# Shaping a nanobody against a bacterial HMA domain

The starting design is a 123-residue nanobody that sits against the strands and C-terminal end of its target, a bacterial HMA domain-containing protein.

Target: MQTVTLNIEGMHCGGCVKTVERVLNGLDGVTQVDVNLEHACATIQYDTNRVSIAQLIDVVENAGFDVQPI

Starting binder: EVQLVESGGGLVQAGGSLRLFCAASGFTLSTGSTAWLRQAPGKRREWVATIYEDGEIIYADSVKDRFTISRDNAKNTVSLQMNSLKPEDTAIYFCARAEEYSGSYYPGGKVYWGQGTQVTVSS

Backbone model:
Amino acid sequence: MQTVTLNIEGMHCGGCVKTVERVLNGLDGVTQVDVNLEHACATIQYDTNRVSIAQLIDVVENAGFDVQPI
Amino acid sequence: EVQLVESGGGLVQAGGSLRLFCAASGFTLSTGSTAWLRQAPGKRREWVATIYEDGEIIYADSVKDRFTISRDNAKNTVSLQMNSLKPEDTAIYFCARAEEYSGSYYPGGKVYWGQGTQVTVSS
């Protein structure tokens, strides 16, 4: 298990938060997603054997956001 | 108090090299992740590289094989060695650190940023 924080640009409302939560929780191996709208970031706990940081970034970017892994 | 300070920026000719440093006070860089990002004039902030607590490193495709991120735990610094510099690498370079949720203050985390250091690559 590992934790990563993604900086997420373009996330402006509660609907964006739910979208980010949904796409991240849809990945097999993600166990916890916490999103902070005020600080424009998300912290994800995930199984590094089942999902990669690249996959985490990809699903959020495909949902319409600019993402930087911190 | 948490502070990140970048240094090592400057003017360099294309093809040259430069090494940036991110020094931390008020926390220990080895207990979490540290990233380098950059912002060119008129562009969005672009991610460059991240080093994680366990030492795993990821790079943006545009800098892969030219830039090297490293961490010096004794000095509490993270550095970015930039080789084969191009004019398109011209930007303000920022280091950033994620503060993980360790209590109830930051559900989902918070990202701390330095003030930035200017890198200018002339042709």

Numbering is sequential along each chain, not an antibody scheme. All three binding loops (CDRs) gather around the target's terminal Ile70. The framework meets target Asp66, Gln68 and Pro69, while CDR3 reaches target Asn36, His39 and Thr43. All structures and outcomes here are computed predictions, and real binding may differ.

## S33D/Y52W/G108A

Binder Ser33 hydrogen-bonds to target Ile70's backbone, Tyr52 rests against target Val4 and Ile53, and Gly108's backbone bonds to target Thr43. Would you expect these mutations to loosen the binder's hold?

Yes, the predicted hold loosens, and the starting design remains the current lead. The variant cannot be placed reliably, so contacts cannot identify the cause.

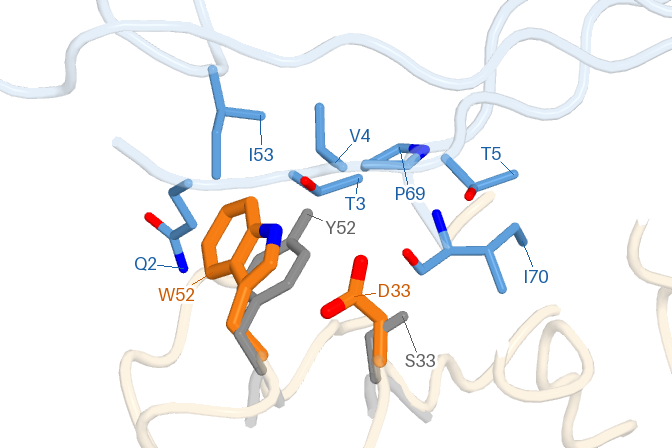
Y52W/S33D overlaid on the earlier pose near target Val4, Ile53 and Ile70, with old side chains gray, new ones orange and target residues blue. These views use one predicted model apiece and draw its polar contacts as dashes; the discussion ignores those that don't recur across predictions.

## I57T/P107T/V111I

In CDR2, Ile57 has no steady partner. In CDR3, Pro107's backbone bonds to target Asn36 and Val111 touches target Ile70. Judge this variant: does binding drop?

No, predicted binding holds about steady, and the current lead stays. The larger Ile111 also reaches target Thr5, Asn7 and Cys41, but backbone bonds lost at target Asn36 and Thr43 may offset that.

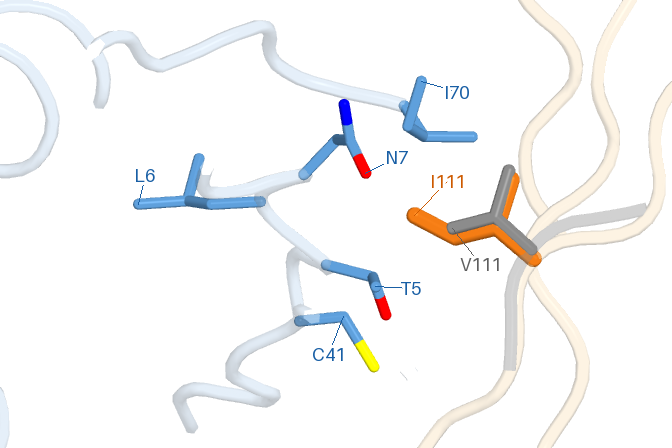
V111I beside target Thr5, Asn7, Cys41 and Ile70.

## E100Y/P107T/V111I

This step repeats P107T/V111I and replaces CDR3's Glu100, which only grazes target Thr3. Does it cost us any binding?

No, it gains predicted binding and becomes the current lead. Tyr100 hydrogen-bonds to target Gln32 and lies against target Asp34 and Thr43. Comparison with the previous step points to tyrosine, whose ring probably covers these strands better than a charged glutamate.

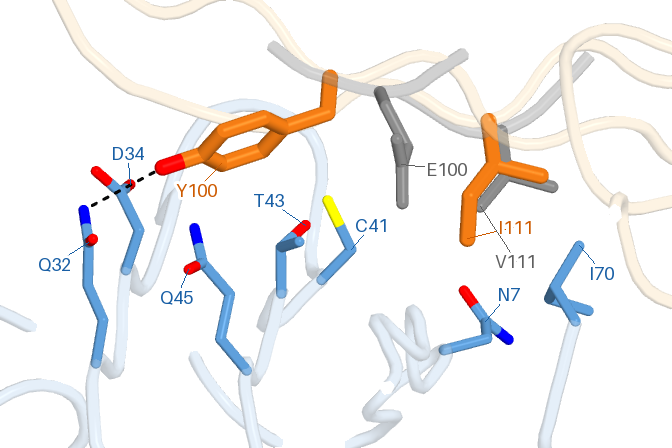
V111I/E100Y with target Asn7, Gln32, Asp34 and Thr43.

## D54N/A98V/Y101S

Binder Asp54 brushes target Gln2, Ala98 sits against target Thr5 and Ile70, and Tyr101 has no steady contact. What's the likely effect?

Likely a loss in binding. Val98 keeps alanine's partners, but binder Tyr100 shifts from target Gln32 and Asp34 toward Thr5. The branched valine may nudge CDR3, though this step does not isolate it.

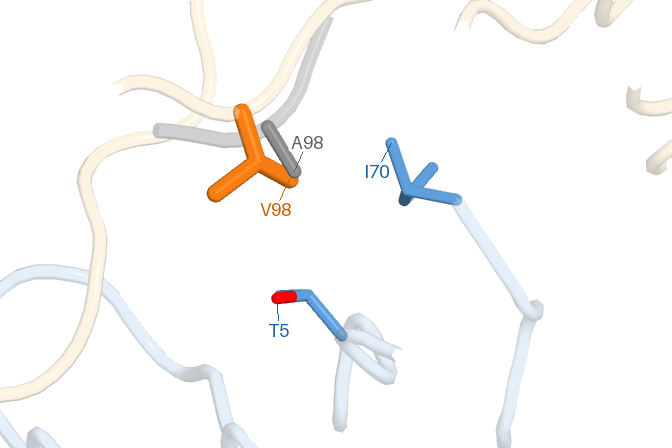
A98V against target Thr5 and Ile70.

## S33V/G108K/I111Y

Binder Ser33 bonds to target Ile70, Gly108 skims target Asp34 and Asn36, and Ile111 touches target Thr5, Asn7, Cys41 and Ile70. Would you expect a looser hold?

Yes, the predicted hold is far looser, with no dependable placement. Valine lacks serine's hydroxyl, and the larger CDR3 residues may not fit.

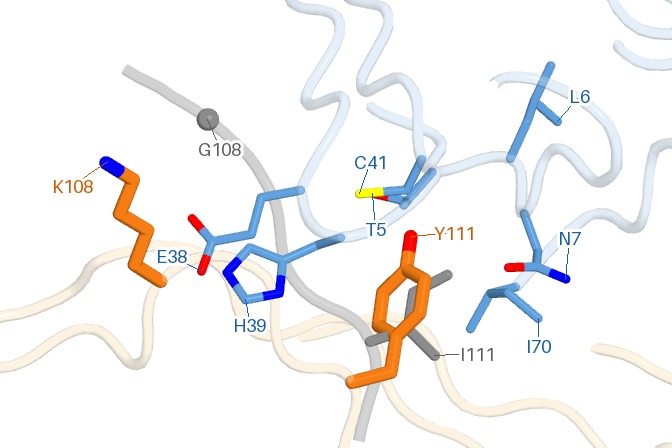
I111Y/G108K overlaid on the earlier pose near target Asn7, His39 and Cys41.

## A35I/T50L/T107Y

Ala35 in CDR1 and Thr50 in CDR2 touch target Ile70, and Thr50 also bonds to target Pro69's backbone. Binder Thr107 meets target Asp34. Judge this variant: does binding drop?

Yes, predicted binding drops sharply, and no clear arrangement emerges. Added bulk may crowd the target's tail, and leucine cannot supply threonine's side-chain hydrogen bond.

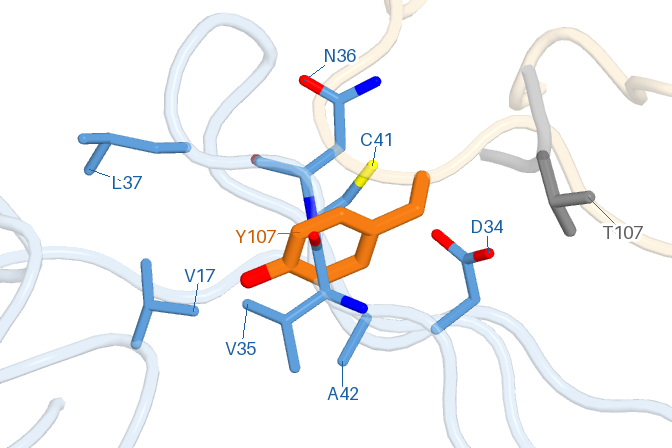
T107Y overlaid on the earlier pose near target Asp34, Val35 and Asn36.

## Y100K/G109H/I111V

Binder Tyr100 engages target Gln32, Asp34 and Thr43, Gly109's backbone bonds to target Asn36, and Ile111 covers the patch around target Cys41. Do these mutations cost us anything?

Yes, some predicted binding is lost. His109 bonds to target Thr43, but Lys100 finds no steady partner and Val111 retains only target Ile70. The lost packing probably outweighs the new bond.

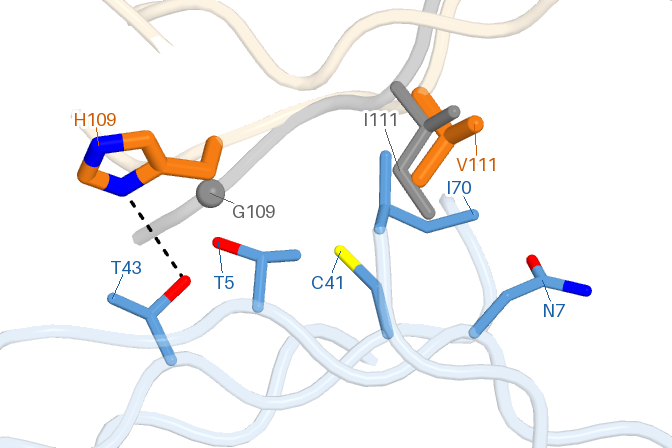
I111V/G109H with target Thr5, Cys41, Thr43 and Ile70.

## A98R/T107Y/G108N

Binder Ala98 lies against target Thr5 and Ile70, while Thr107 and Gly108 sit by target Asp34. What's the likely effect of enlarging all three?

Likely a large loss in binding, with the binder's position left uncertain. Arginine may overfill alanine's space, although either other mutation could contribute.

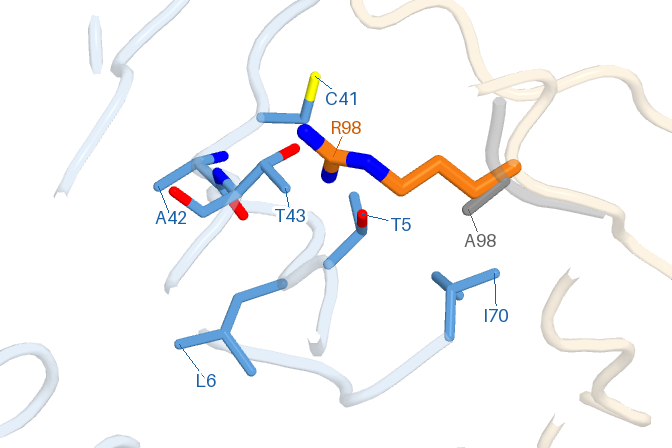
A98R overlaid on the earlier pose near target Thr5, Thr43 and Ile70.

## G103V/Y105G/G109S

In CDR3, Gly103 and Tyr105 make no lasting contact, and Gly109's backbone bonds to target Asn36. Would you expect this step to loosen the hold?

No, the predicted hold tightens greatly, making this the current lead. Ser109 hydrogen-bonds to target Thr5 and Thr43, and its backbone to target His39 and Thr43. Val103 stays free and Gly105 only brushes target Gln32. A small hydroxyl linking neighbouring strands is a plausible explanation, though altered loop flexibility may help.

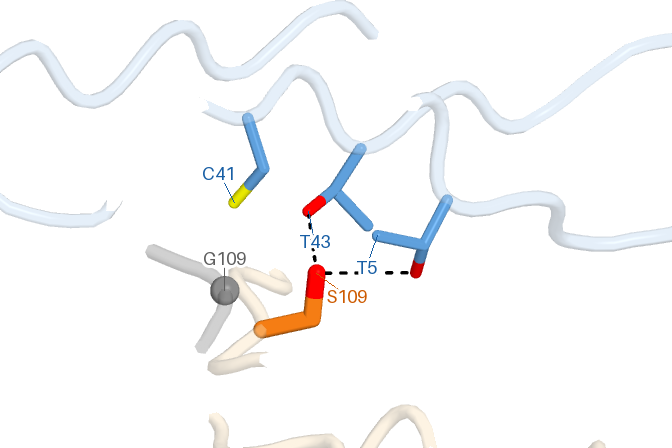
G109S beside target Thr5, Cys41 and Thr43.

## A98P/G108K/I111H

Binder Ala98 and Ile111 share target Thr5 and Ile70, and Gly108 now grazes target Asp34 and Thr43. Judge this variant: does binding drop?

Yes, modelled binding falls steeply, leaving no trustworthy pose to inspect. Proline may distort the loop's base, and lysine and histidine may fit poorly.

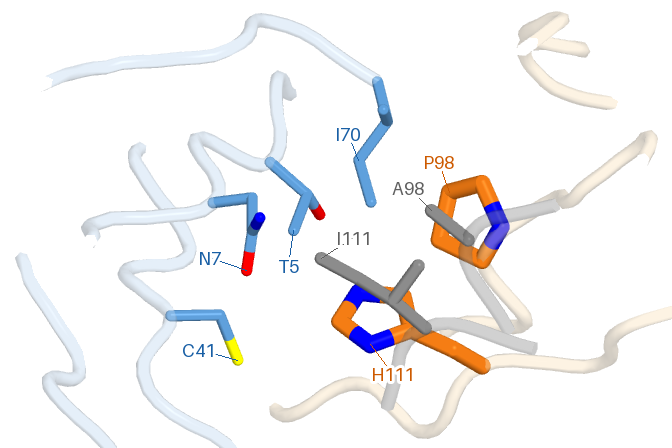
I111H/A98P with target Thr5, Asn7, Cys41 and Ile70.

## E56N/Y106R/K110R

Glu56 in CDR2 bonds to target Gln2. In CDR3, Tyr106 leans on target Gln32 and Lys110 on target His39. Does replacing them cost us anything?

No, predicted binding improves, and this becomes the current lead. Arg106 forms a salt bridge with target Asp34 and bonds to target Val33's backbone. Asn56 loses its contact and Arg110 keeps lysine's, so the new charge pairing is the likeliest contributor.

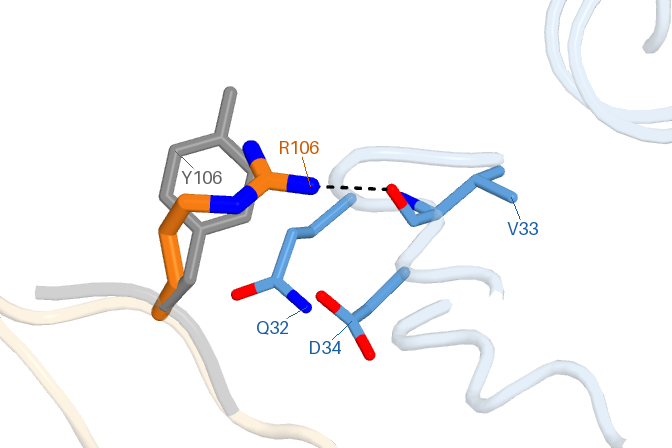
Y106R beside target Gln32, Val33 and Asp34.

## R106S/R110S/I111V

Binder Arg106 pairs with target Asp34, Arg110 touches target His39, and Ile111 covers target Thr5, Asn7 and Cys41. What's the likely effect of shortening them?

Likely a loss in binding. Ser106 bonds to target Gln32 but offers no salt bridge, and Val111 gives up target Thr5 and Asn7. Either loss could matter, while Ser110 still touches target His39.

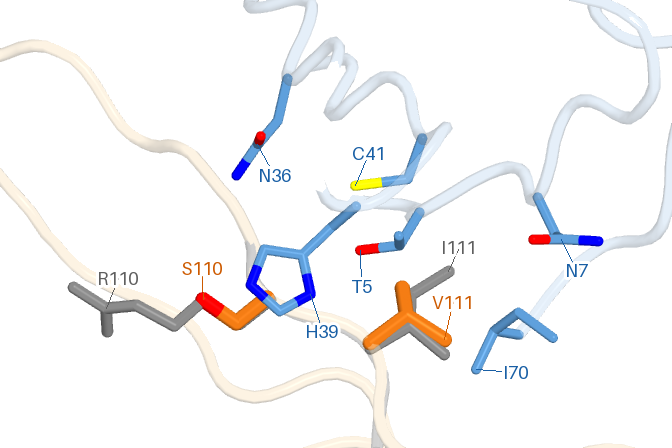
I111V/R110S with target Thr5, Asn7, His39 and Cys41.

## A98G/G105T/G108E

Binder Ala98 meets target Thr5 and Ile70, Gly105 skims target Gln32, and Gly108 skims target Asp34 and Thr43. Would you expect the hold to loosen?

Yes, it is predicted to loosen greatly. Glu108 bonds to target Asn36 and His39 but approaches the target's negative Glu38. Gly98 hardly reaches its partners, and binder Arg106 loses its salt bridge. Repulsion and loop rearrangement may outweigh the added bonds.

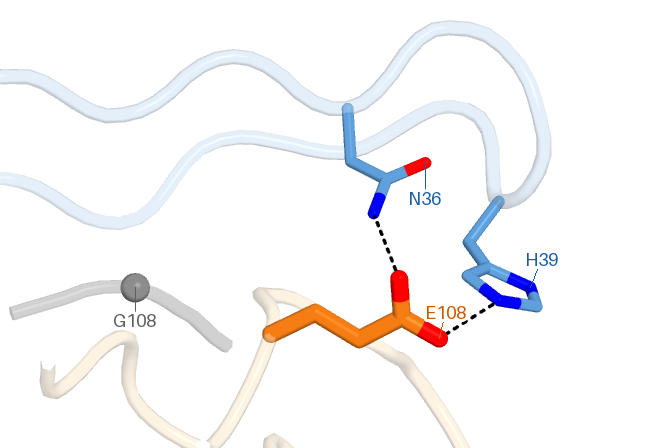
G108E near target Asn36 and His39, with the old binder overlaid on the new pose.

## T50M/I58M/R106N

Binder Thr50 bonds to target Pro69's backbone, Ile58 rests on that proline, and Arg106 holds target Val33 and Asp34. Judge this variant: does binding drop?

Yes, predicted binding drops heavily. Met50 touches the target's tail without the hydrogen bond, Met58 moves to target Ile53, and Asn106 disengages. Binder Trp47 also loses its bond to target Pro69. Nonpolar contact apparently cannot replace these polar links.

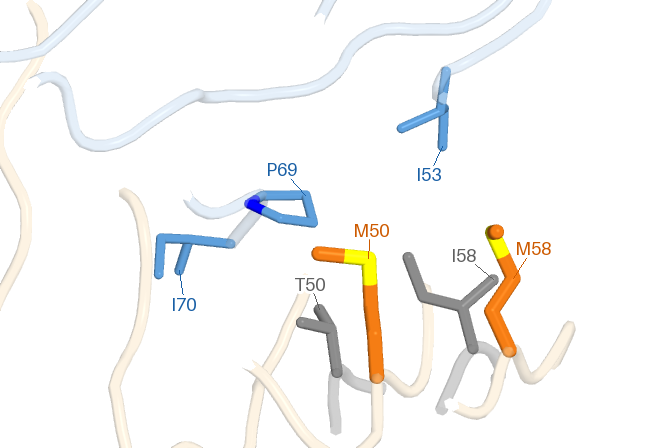
T50M/I58M with target Ile53, Pro69 and Ile70.

## T107I/G108Y/S109A

Binder Thr107 now bonds to target Gln32 and Gln45, Gly108 lies lightly by target Asp34, and Ser109 links target Thr5 and Thr43. Does this step cost us anything?

Yes, much predicted binding is lost. Tyr108 settles against target Asp34 and Val35, but Ile107 and Ala109 can hydrogen-bond only through their backbones. The missing hydroxyls probably contribute.

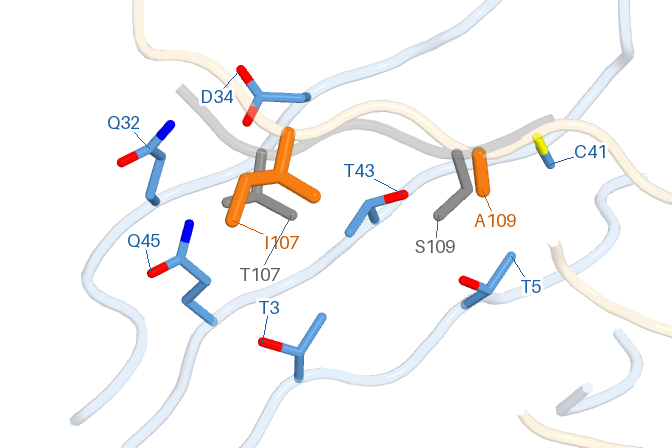
S109A/T107I with target Thr5, Gln32, Thr43 and Gln45.

## S109G/R110M/I111V

Binder Ser109 bridges target Thr5 and Thr43, Arg110 meets target His39, and Ile111 covers the patch around target Cys41. What's the likely effect?

Likely a large loss in binding, with no reliable docking. The starting design also had Gly109 and Val111, so Met110 or the since-altered loop may share responsibility.

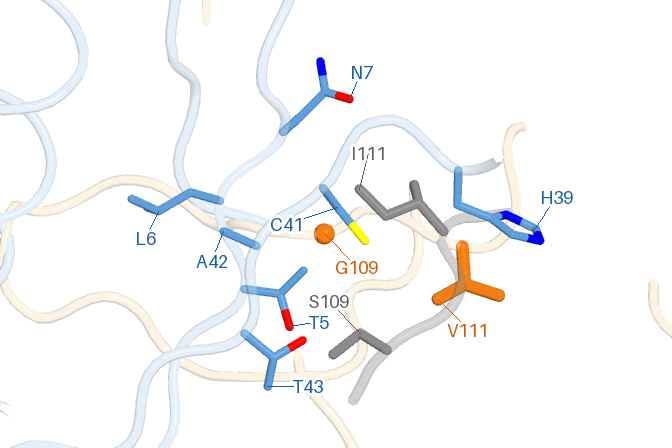
S109G/I111V overlaid on the earlier pose near target Thr5, Cys41 and Thr43.

## T50F/Y100L/S109Y

Binder Thr50 and Tyr100 bond to the backbones of target Pro69 and Thr3, respectively, and Ser109 to target Thr5 and Thr43. Would you expect a looser hold?

Yes, the predicted hold is much weaker, and the complex takes no definite shape. Positions 50 and 100 lose their hydroxyls, and the new rings may crowd the interface.

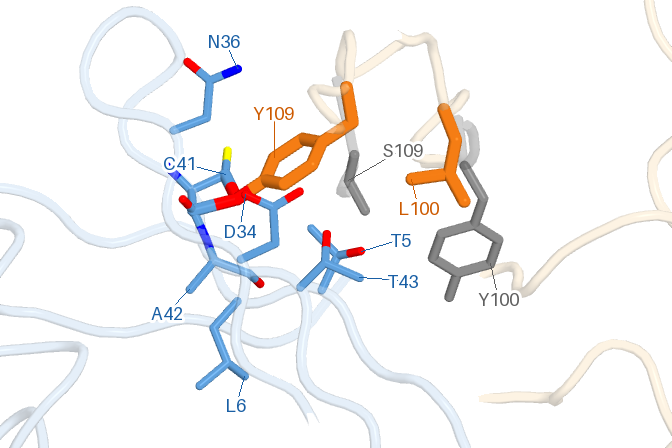
S109Y/Y100L overlaid on the earlier pose near target Thr5, Asn36 and Thr43.

## What this target wants from a binder

The best design carries E100Y/P107T/V111I, G103V/Y105G/G109S and E56N/Y106R/K110R. It is predicted to bind far better than the start, with a confidently modelled interface.

Final binder: EVQLVESGGGLVQAGGSLRLFCAASGFTLSTGSTAWLRQAPGKRREWVATIYEDGNIIYADSVKDRFTISRDNAKNTVSLQMNSLKPEDTAIYFCARAEYYSVSGRTGSRIYWGQGTQVTVSS

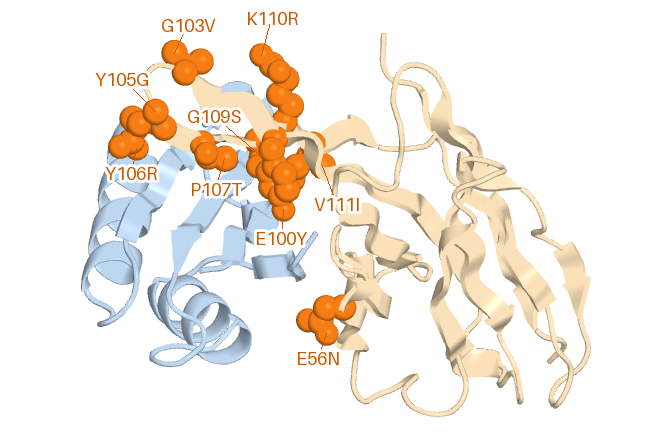
The final complex, with the target pale blue, the binder pale orange and mutated side chains as orange spheres.

The predictions favor a binder that grips two regions. Around target Pro69 and Ile70, they favor keeping small residues: binder Ser33 and Thr50 to bond with the target's backbone, and Ala35 and Ala98 for close packing. Framework Trp47 supports this grip, as does Arg44's salt bridge with target Asp66.

Across the target's strands, they favor a CDR3 with tyrosine at 100, arginine at 106 opposite target Asp34, small hydroxyl side chains at 107 and 109, and isoleucine at 111.

They disfavor bulk around the target's tail, removal of bonding hydroxyls, and negative charge near target Glu38. Every variant replacing binder Ala98 or Gly108 also fares worse. Because the mutations come in groups, these preferences for single positions remain inferences.